Q: The target is UmuC, a subunit of DNA polymerase V from Pseudomonadota: MLALADVNSFYTSCEKVFRPDLRNKPVVVLSNNDGCVIARSPEAKRLGIKMGVPWFQLKSVKFPEPVIAFSSNYALYASMSNRVMVHLEALAPHVEQYSIDEMFLDVRGIDNCIDFEDFGRQLREHVRSGTGLTIGVGMGPTKTLAKSAQWPPKCGHNLAAYWR

The starting antibody Fv, numbered sequentially along each chain, is: VH: QVQLQQSGAELMKPGASVKISCKSTGYRFTKYSREWIKQRPGHGLEWIGEIDLYLDKINYNEKFKGKATFTADTSSNTAYMQLSSLTFEDSAVYYCARGGFPDFGGAINYWGQGTSVTVSS VL: DIVMTQSPSSLSASLGGRVTITCKASQDIKKNLGWYQHRPGKGPRLLIHYGSMLRPGIPSRFSGGGSGRDYSFNISNLEPEDIATYYCLQSFKGRTFGGGTKLEIK

Computed backbone of the complex, before any changes:
Amino acid sequence: MLALADVNSFYTSCEKVFRPDLRNKPVVVLSNNDGCVIARSPEAKRLGIKMGVPWFQLKSVKFPEPVIAFSSNYALYASMSNRVMVHLEALAPHVEQYSIDEMFLDVRGIDNCIDFEDFGRQLREHVRSGTGLTIGVGMGPTKTLAKSAQWPPKCGHNLAAYWR
Amino acid sequence: QVQLQQSGAELMKPGASVKISCKSTGYRFTKYSREWIKQRPGHGLEWIGEIDLYLDKINYNEKFKGKATFTADTSSNTAYMQLSSLTFEDSAVYYCARGGFPDFGGAINYWGQGTSVTVSS
Amino acid sequence: DIVMTQSPSSLSASLGGRVTITCKASQDIKKNLGWYQHRPGKGPRLLIHYGSMLRPGIPSRFSGGGSGRDYSFNISNLEPEDIATYYCLQSFKGRTFGGGTKLEIK
């Protein structure tokens, strides 16, 4: 049994973790070199903000509420990614990091495959309580099935939430 | 496993065009960029450019504008680089690699095996 | 365009020894610099990202540092598998490789 863990809206979630005043606010993260949007919170997506758009163009747009922009803070993102790794490694014997926000878990040693939905919820809660970040979890007997988000509707429901 | 599998070696004549493929498996193809890198014999690595499906952008190193053209087919998870008007200086090993901002601040973490292109008359 | 000047172009060192490789950027690249290993017959491999951050699974005898325009890369306790060419790569504005450093072990 393999699991894919993926951090929801990673860069913007990292910027919000220590800013409870921004919890429900539209946030974007900008590239350090050209000031283009490289991450959007769900609120910013709903405002129609496109990936790759230069920030100076957005400053002139009349949005229903202020959009908060951060320059990329890679040191923060790398630190938070490592904390997610630590919490995943506490529950799984082997974790392979594929990107700053994607990890595969080898969950051999779980003897009852019926419990994999409960294990996925446990992973999400453990990461959320330890980091303040929310992950989506996909599970399957191969990396391809876990990654494709073709898990049963309940697990696929969680996958759909973060694969958007 | 994340894998990038490149097409095989090419023997080409000056003035021709060649198209190198780079098939991706083990990750979400559209979340990342494909980077293209050139290495001539006895020379170092040289960045050609990238096709970034996550940001919907294509960036070329100025030196390779007009020489290289990037495309991608999301149905087959395959990126392509076409090299036009081949010369002896285009004889090199060409790498594709996965990059982009979701990958460690844009680091190039996974590399293909390389494709040798030899241009001779 | 950002120019990367990598030094030295080649090194020869003993097993168990230590080497240092440097890269200087033509402008501030704000730590957007990675170090790559290219062994004969293999594709390049990322060792260090963001100037100093070691990739998971890379031995701690590899290290990097620096900021602004000036970056360094160190290998301690040299092993036979460290025979390779090493490159820095800036990714602040476009991407530019350093000229490379060929490491040989006596």

A: Every structure and binding effect here comes from computation, not experiment.

Q: The first variant changes heavy-chain Gly26 to Glu, Tyr27 to Asp and Phe104 to Asn, and light-chain Lys93 to Gln. Phe104, in CDR-H3, packs against target Gln97, Ser99 and Ile100; the others only graze the target. What would you expect?

A: Expect far weaker binding, with no reliable pose, so the start remains the working design. Small, polar Asn may lose the ring's packing, but the edits cannot be separated.

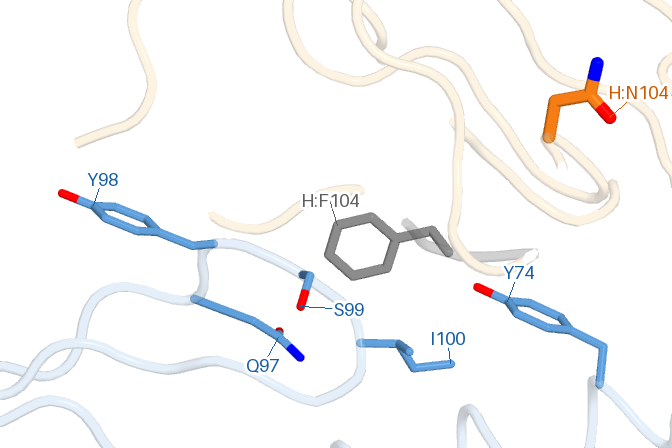
Heavy-chain Phe104 to Asn, overlaid on the earlier pose, with the old side chain gray, the new one orange and target residues, including Gln97, Ser99 and Ile100, blue. Only one of the repeated predictions is pictured each time, with dashes for its possible hydrogen bonds; the text goes by what most predictions agree on, which may be fewer bonds.

Q: Take heavy-chain Tyr27 to Ser, Arg28 to Tyr and Phe104 to Tyr, with light-chain Tyr50 to Phe. Arg28 forms salt bridges with target Asp6 and Glu102, and Tyr50 lies against target Tyr74 and Ala75. Could these weaken the interaction?

A: Yes, the prediction is much weaker, without a trustworthy pose. Losing the positive charge at heavy-chain 28 is one plausible cause.

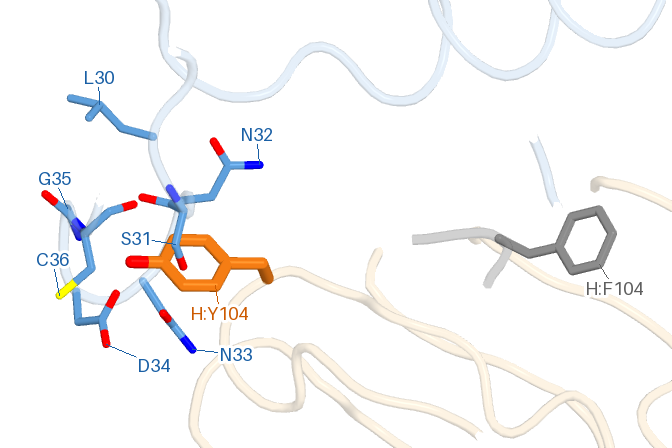
Heavy-chain Phe104 to Tyr, overlaid on the earlier pose, with target Leu30 through Cys36.

Q: In heavy-chain CDR-H3, Gly100 makes no steady contact and Asp103 brushes target Tyr98 and Ser99. With Gly100 to Ile and Asp103 to His, is binding tighter?

A: No, it is predicted to be far looser, and the pose is uncertain. Bulkier residues may distort the loop.

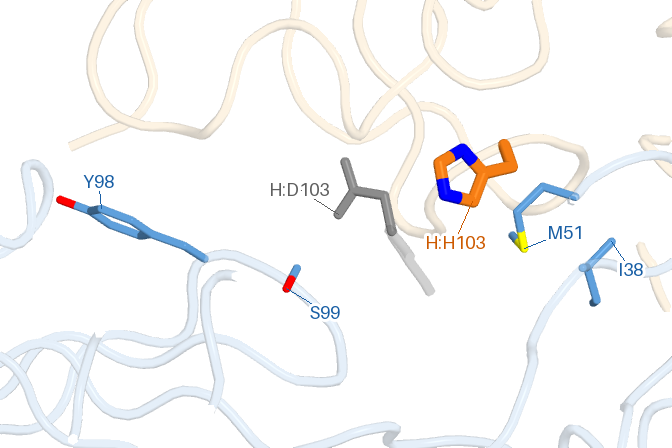
Heavy-chain Asp103 to His, overlaid on the earlier pose, with target Tyr98 and Ser99.

Q: Heavy-chain Tyr54, in CDR-H2, rests on target Met51. Does Tyr54 to Arg retain less affinity?

A: No, it is predicted to hold more, and becomes the working design. Arg still packs against Met51 and adds a hydrogen bond to the backbone of target Ile38, probably helped by its long reach.

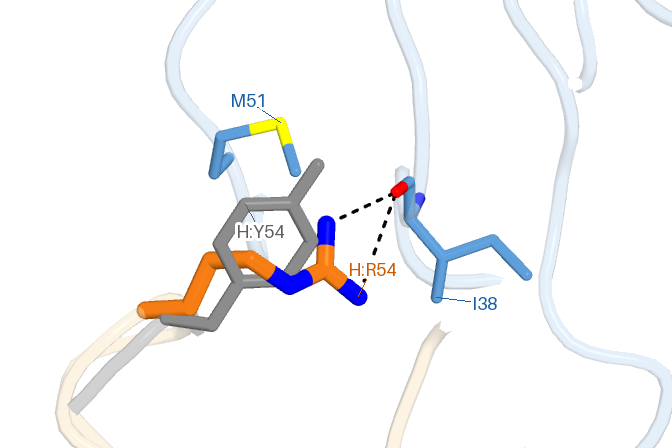
Heavy-chain Tyr54 to Arg, with target Ile38 and Met51.

Q: Light-chain Gly94, in CDR-L3, skims target Asn33. After Gly94 to Pro, does binding go down?

A: Yes, predicted binding falls, so the edit is dropped. Pro skims Asn33 too, leaving the loss unexplained by contacts.

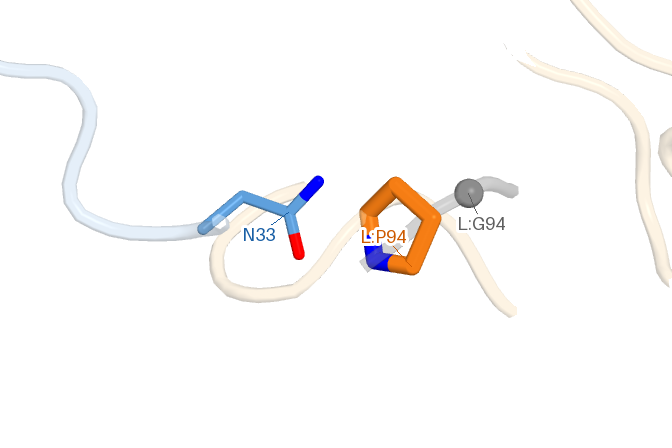
Light-chain Gly94 to Pro, with target Asn33.

Q: Heavy-chain Asp103 now lightly touches target Tyr11 and Ser99. Does Asp103 to His alone improve binding?

A: No, predicted binding is far worse, with no dependable pose. Despite its faint contacts, the small, acidic Asp seems important, perhaps for the loop's shape.

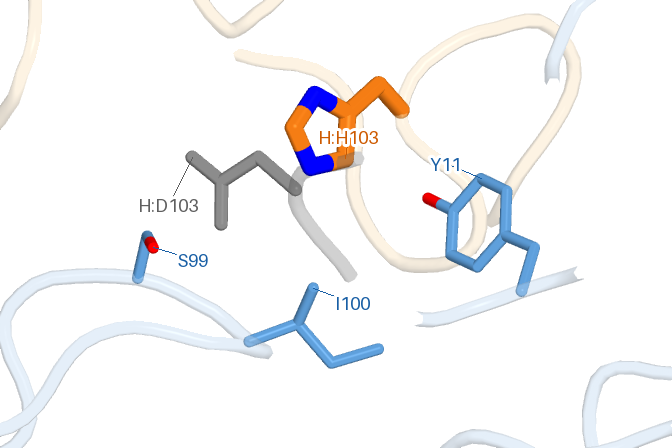
Heavy-chain Asp103 to His, with target Tyr11, Ser99 and Ile100.

Q: Heavy-chain Phe101 packs against target Tyr11, Ile38 and Tyr74. What would you expect from Phe101 to His together with Asp103 to His?

A: Expect much weaker binding and no settled pose. The Asp103 edit could account for that, so this says little about His101.

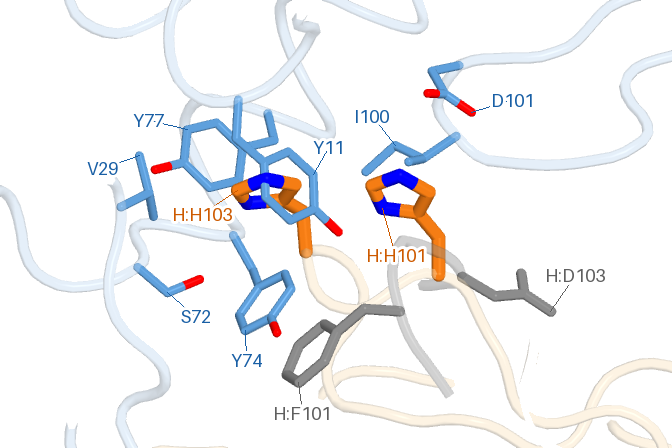
Heavy-chain Phe101 to His and Asp103 to His, overlaid on the earlier pose, with target Tyr11, Tyr74 and Ile100.

Q: Next come heavy-chain Leu55 to Met, Phe101 to His and Pro102 to Gly, with light-chain Tyr50 to Gln. Leu55 contacts target Ile38, Met51 and Gly52, while Pro102 contacts target Tyr11, Ile100 and Asp101. Could these weaken the interaction?

A: Unlikely; they should strengthen it, and all carry forward. Met55 keeps the same partners, His101 packs against Ile38 and hydrogen-bonds to Tyr11 through its backbone, and Gly102 makes only faint contact. Light-chain Gln50 stays on target Tyr74, though heavy-chain Arg54 loses its hydrogen bond. A more flexible CDR-H3 may settle better, but no single edit can be credited.

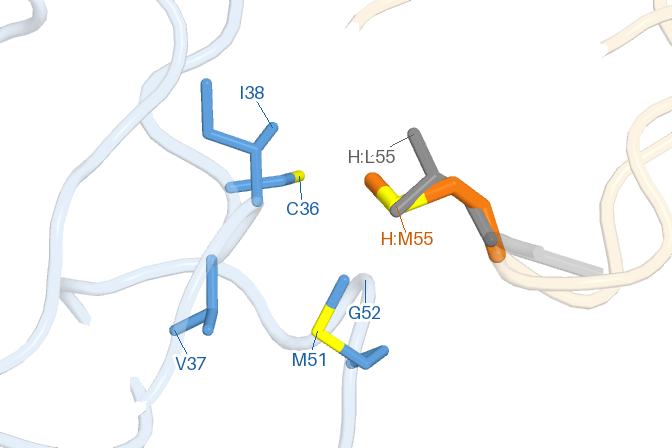
Heavy-chain Leu55 to Met, with target Ile38, Met51 and Gly52.

Q: Heavy-chain Arg54 now just packs against target Met51. Does reverting Arg54 to Tyr give tighter binding?

A: No, the modelled binding is far looser, so Arg stays. Tyr also touches Met51, so contacts don't explain the gap. Arg's charge or flexibility may matter.

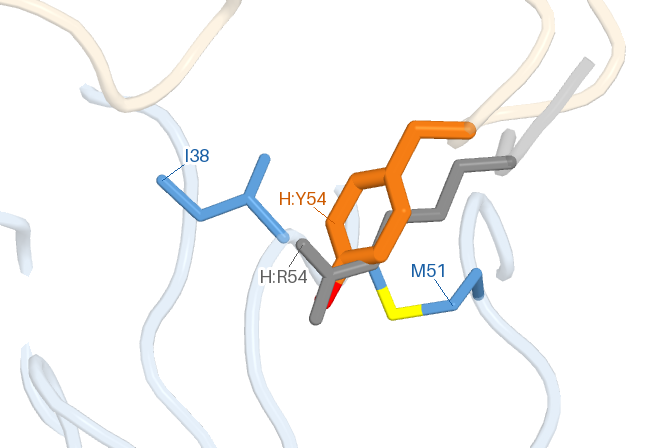
Heavy-chain Arg54 to Tyr, with target Ile38 and Met51.

Q: Heavy-chain Asp103 grazes target Tyr11 and Tyr98 through Ile100. Does combining Asp103 to His with heavy-chain Arg54 to Tyr retain less affinity?

A: Yes, far less is predicted, with no credible pose. Each edit was already damaging alone.

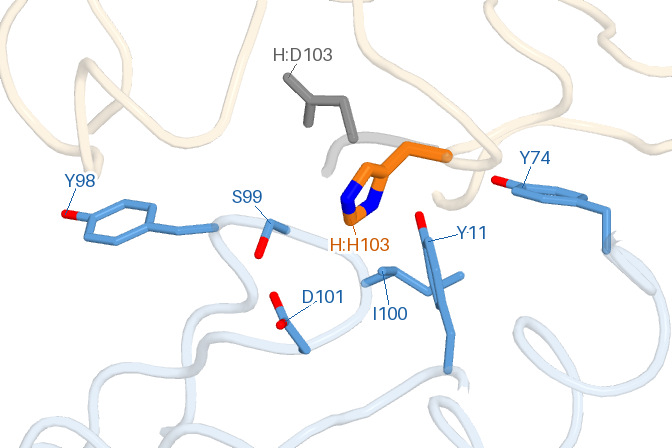
Heavy-chain Asp103 to His, with target Tyr11, Tyr98, Ser99 and Ile100.

Q: Heavy-chain Arg34 has no steady target contact, and light-chain Arg55 brushes target Gln97. After Arg34 to Tyr and Arg55 to Gln, does binding go down?

A: No, predicted binding goes up, making this the working design. Neither new residue holds a steady contact, so the effect is probably indirect. Heavy-chain Tyr27 gains packing against target Lys147, and heavy-chain Arg54 regains its bond to target Ile38, while heavy-chain Met55 leaves target Met51.

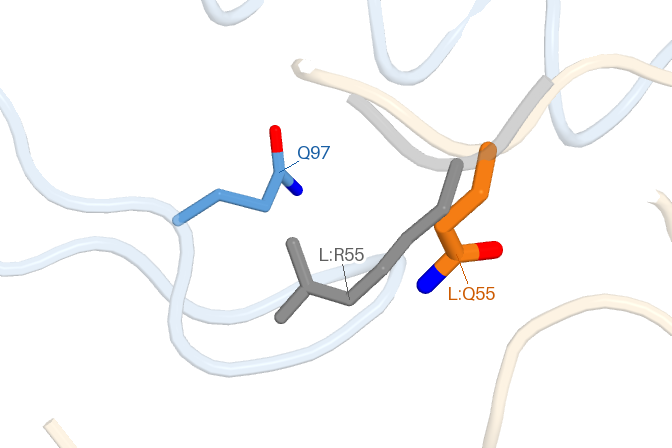
Light-chain Arg55 to Gln, with target Gln97.

Q: Heavy-chain Arg28 bridges target Asp6 and Glu102. Light-chain Phe92 packs against target Asn33 and bonds to it through its backbone. Do Arg28 to Lys and Phe92 to Leu improve binding?

A: No, predicted binding is worse. Leu keeps the Asn33 contacts, but Lys reaches only Asp6, and light-chain Gln50 loses a hydrogen bond to target Asn32. Arg's broad guanidinium group may span the acids better, though the edits aren't isolated.

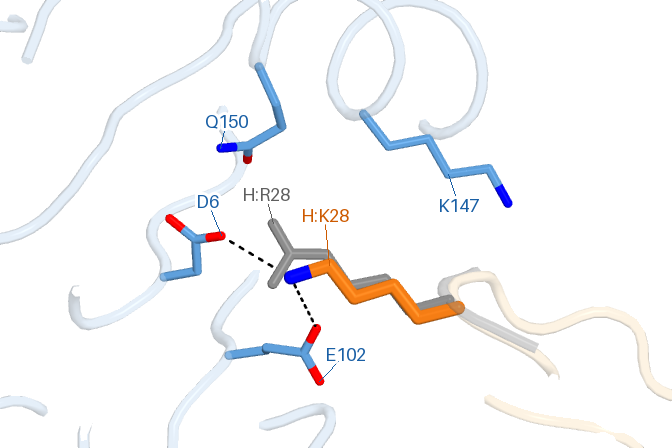
Heavy-chain Arg28 to Lys, with target Asp6 and Glu102.

Q: Heavy-chain Tyr32 lies on target Ser99 and hydrogen-bonds to target Glu102. What would you expect from Tyr32 to Phe, plus heavy-chain His101 to Pro and light-chain Gln50 to Val and Phe92 to Leu?

A: Expect weaker binding, so the working design stands. Pro101 keeps His101's contacts, Val50 packs against target Tyr74, Ala75 and Ala78, and Leu92 shifts to target Asn32. However, Phe32 and Val50 cannot make their predecessors' side-chain hydrogen bonds, and heavy-chain Arg28 loses target Asp6. The added packing apparently doesn't compensate.

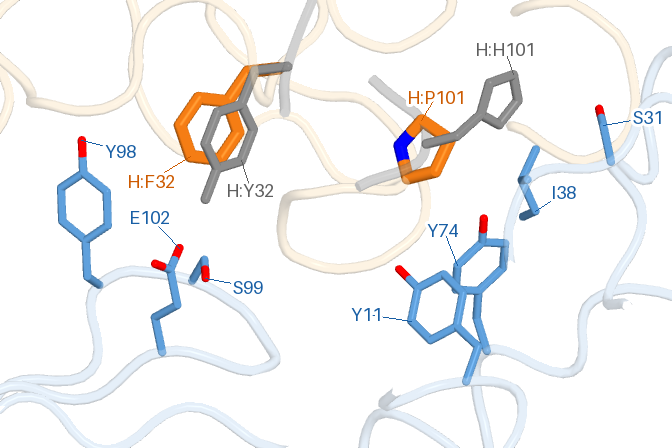
Heavy-chain His101 to Pro and Tyr32 to Phe, with target Tyr11, Ile38, Ser99 and Glu102.

Q: Heavy-chain Arg98 hydrogen-bonds to target Tyr98, including its backbone, and heavy-chain Gly105 grazes target Tyr74. Could Arg98 to Lys with Gly105 to Ile weaken the interaction?

A: Yes, it likely weakens it greatly, and no reliable pose emerges. Lys may miss Arg's bonds, or Ile may crowd the loop.

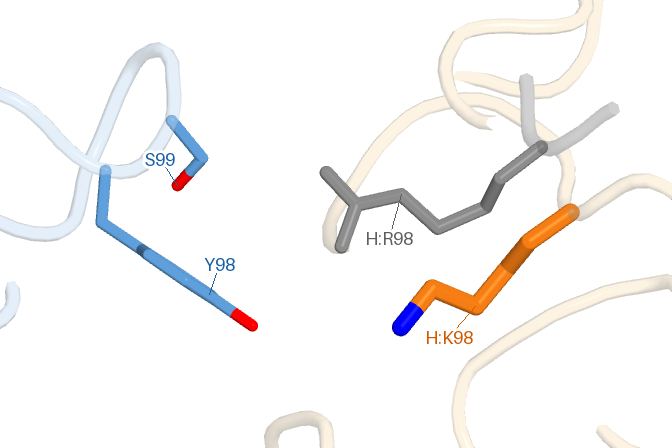
Heavy-chain Arg98 to Lys, with target Tyr98 and Ser99.

Q: Heavy-chain Met55 sits against target Ile38 and Gly52. Does Met55 to Leu bind more tightly?

A: No, about as tightly in the prediction, so Met stays. Leu adds contact with target Met51, while hydrogen bonds to target Gln97 and Asn32 disappear elsewhere. Either hydrophobic side chain seems to suit this patch.

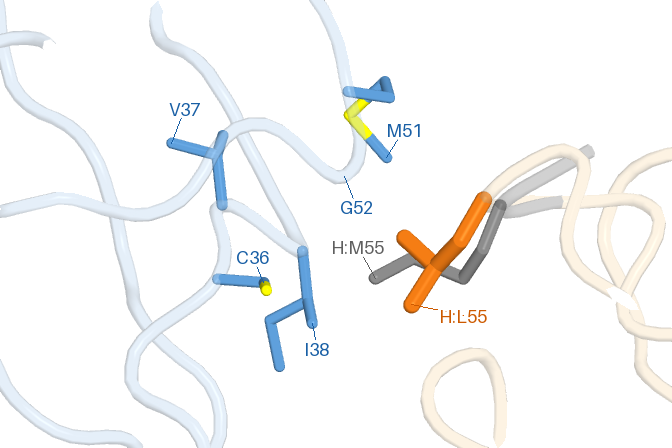
Heavy-chain Met55 to Leu, with target Ile38, Met51 and Gly52.

Q: Heavy-chain Phe104 still covers target Gln97, Ser99 and Ile100, and light-chain Phe92 meets target Asn33. Does Phe104 to Leu with Phe92 to Ser retain less affinity?

A: Yes, far less is expected, and the pose is unresolved. Both rings are gone, and either loss of packing could be responsible.

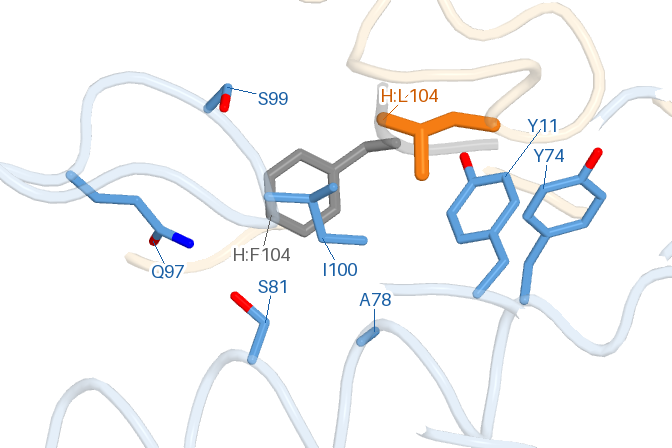
Heavy-chain Phe104 to Leu, with target Gln97, Ser99 and Ile100.

Q: Heavy-chain Tyr27 packs against target Phe104 and Lys147, and heavy-chain Lys31 forms salt bridges with target Asp101 and Glu102. After heavy-chain Tyr27 to Leu, Lys31 to Leu and Phe104 to Val, plus light-chain Phe92 to Trp, does binding go down?

A: Yes, predicted binding drops sharply, with no dependable pose. Leu cannot pair with the acids, and lost aromatic packing may add to the damage.

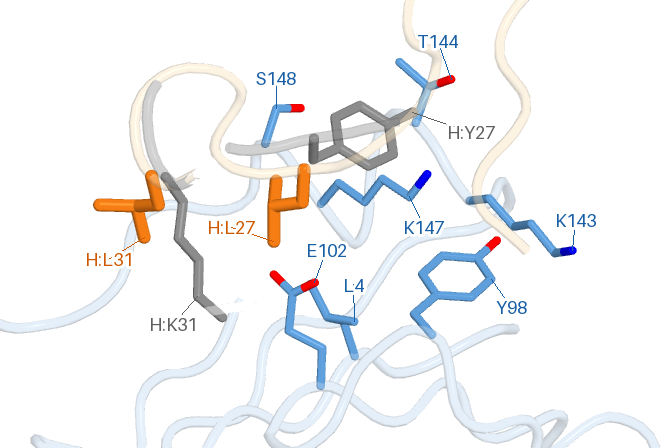
Heavy-chain Tyr27 to Leu and Lys31 to Leu, with target Tyr98, Glu102 and Lys147.

Q: Which design is best overall?

A: The working design, predicted to bind far better than the start, with a confidently modelled interface. It carries heavy-chain Arg34 to Tyr, Tyr54 to Arg, Leu55 to Met, Phe101 to His and Pro102 to Gly, and light-chain Tyr50 to Gln and Arg55 to Gln.

Its sequence is: VH: QVQLQQSGAELMKPGASVKISCKSTGYRFTKYSYEWIKQRPGHGLEWIGEIDLRMDKINYNEKFKGKATFTADTSSNTAYMQLSSLTFEDSAVYYCARGGHGDFGGAINYWGQGTSVTVSS VL: DIVMTQSPSSLSASLGGRVTITCKASQDIKKNLGWYQHRPGKGPRLLIHQGSMLQPGIPSRFSGGGSGRDYSFNISNLEPEDIATYYCLQSFKGRTFGGGTKLEIK

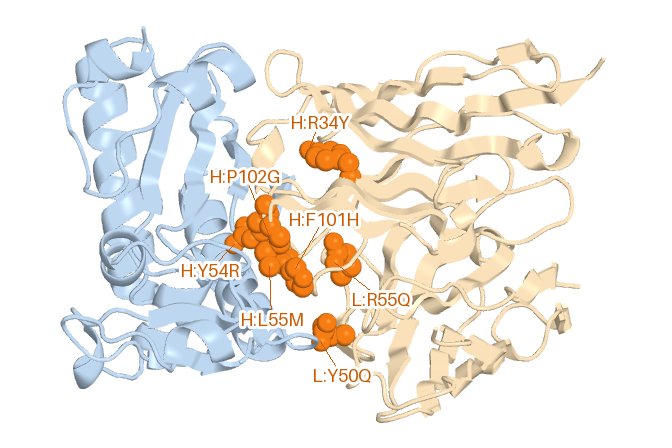
The final complex, with the target pale blue, the binder pale orange and side chains that differ from the start as orange spheres.

Q: What does this target want from a binder?

A: The predictions favor positive and hydrogen-bonding side chains facing target Asp6, Asp101 and Glu102: heavy-chain Arg28, Lys31 and Tyr32. Near target Ile38, Met51 and Gly52, they favor heavy-chain Arg54 beside a hydrophobic Met or Leu at 55.

Along target Gln97 to Ile100, the favored design uses heavy-chain Arg98, Asp103 and Tyr110 for hydrogen bonds and Phe104 for packing. Heavy-chain His101 meets target Tyr11 and Ile38, while light-chain Gln50 and Phe92 hold target Asn32, Asn33 and Tyr74.

The clearest things to avoid, from single edits, are heavy-chain His103 and Tyr54 and light-chain Pro94. Replacing heavy-chain Phe104 or Arg28, or enlarging heavy-chain Gly100 or Gly105, is also disfavored, though only seen alongside other edits.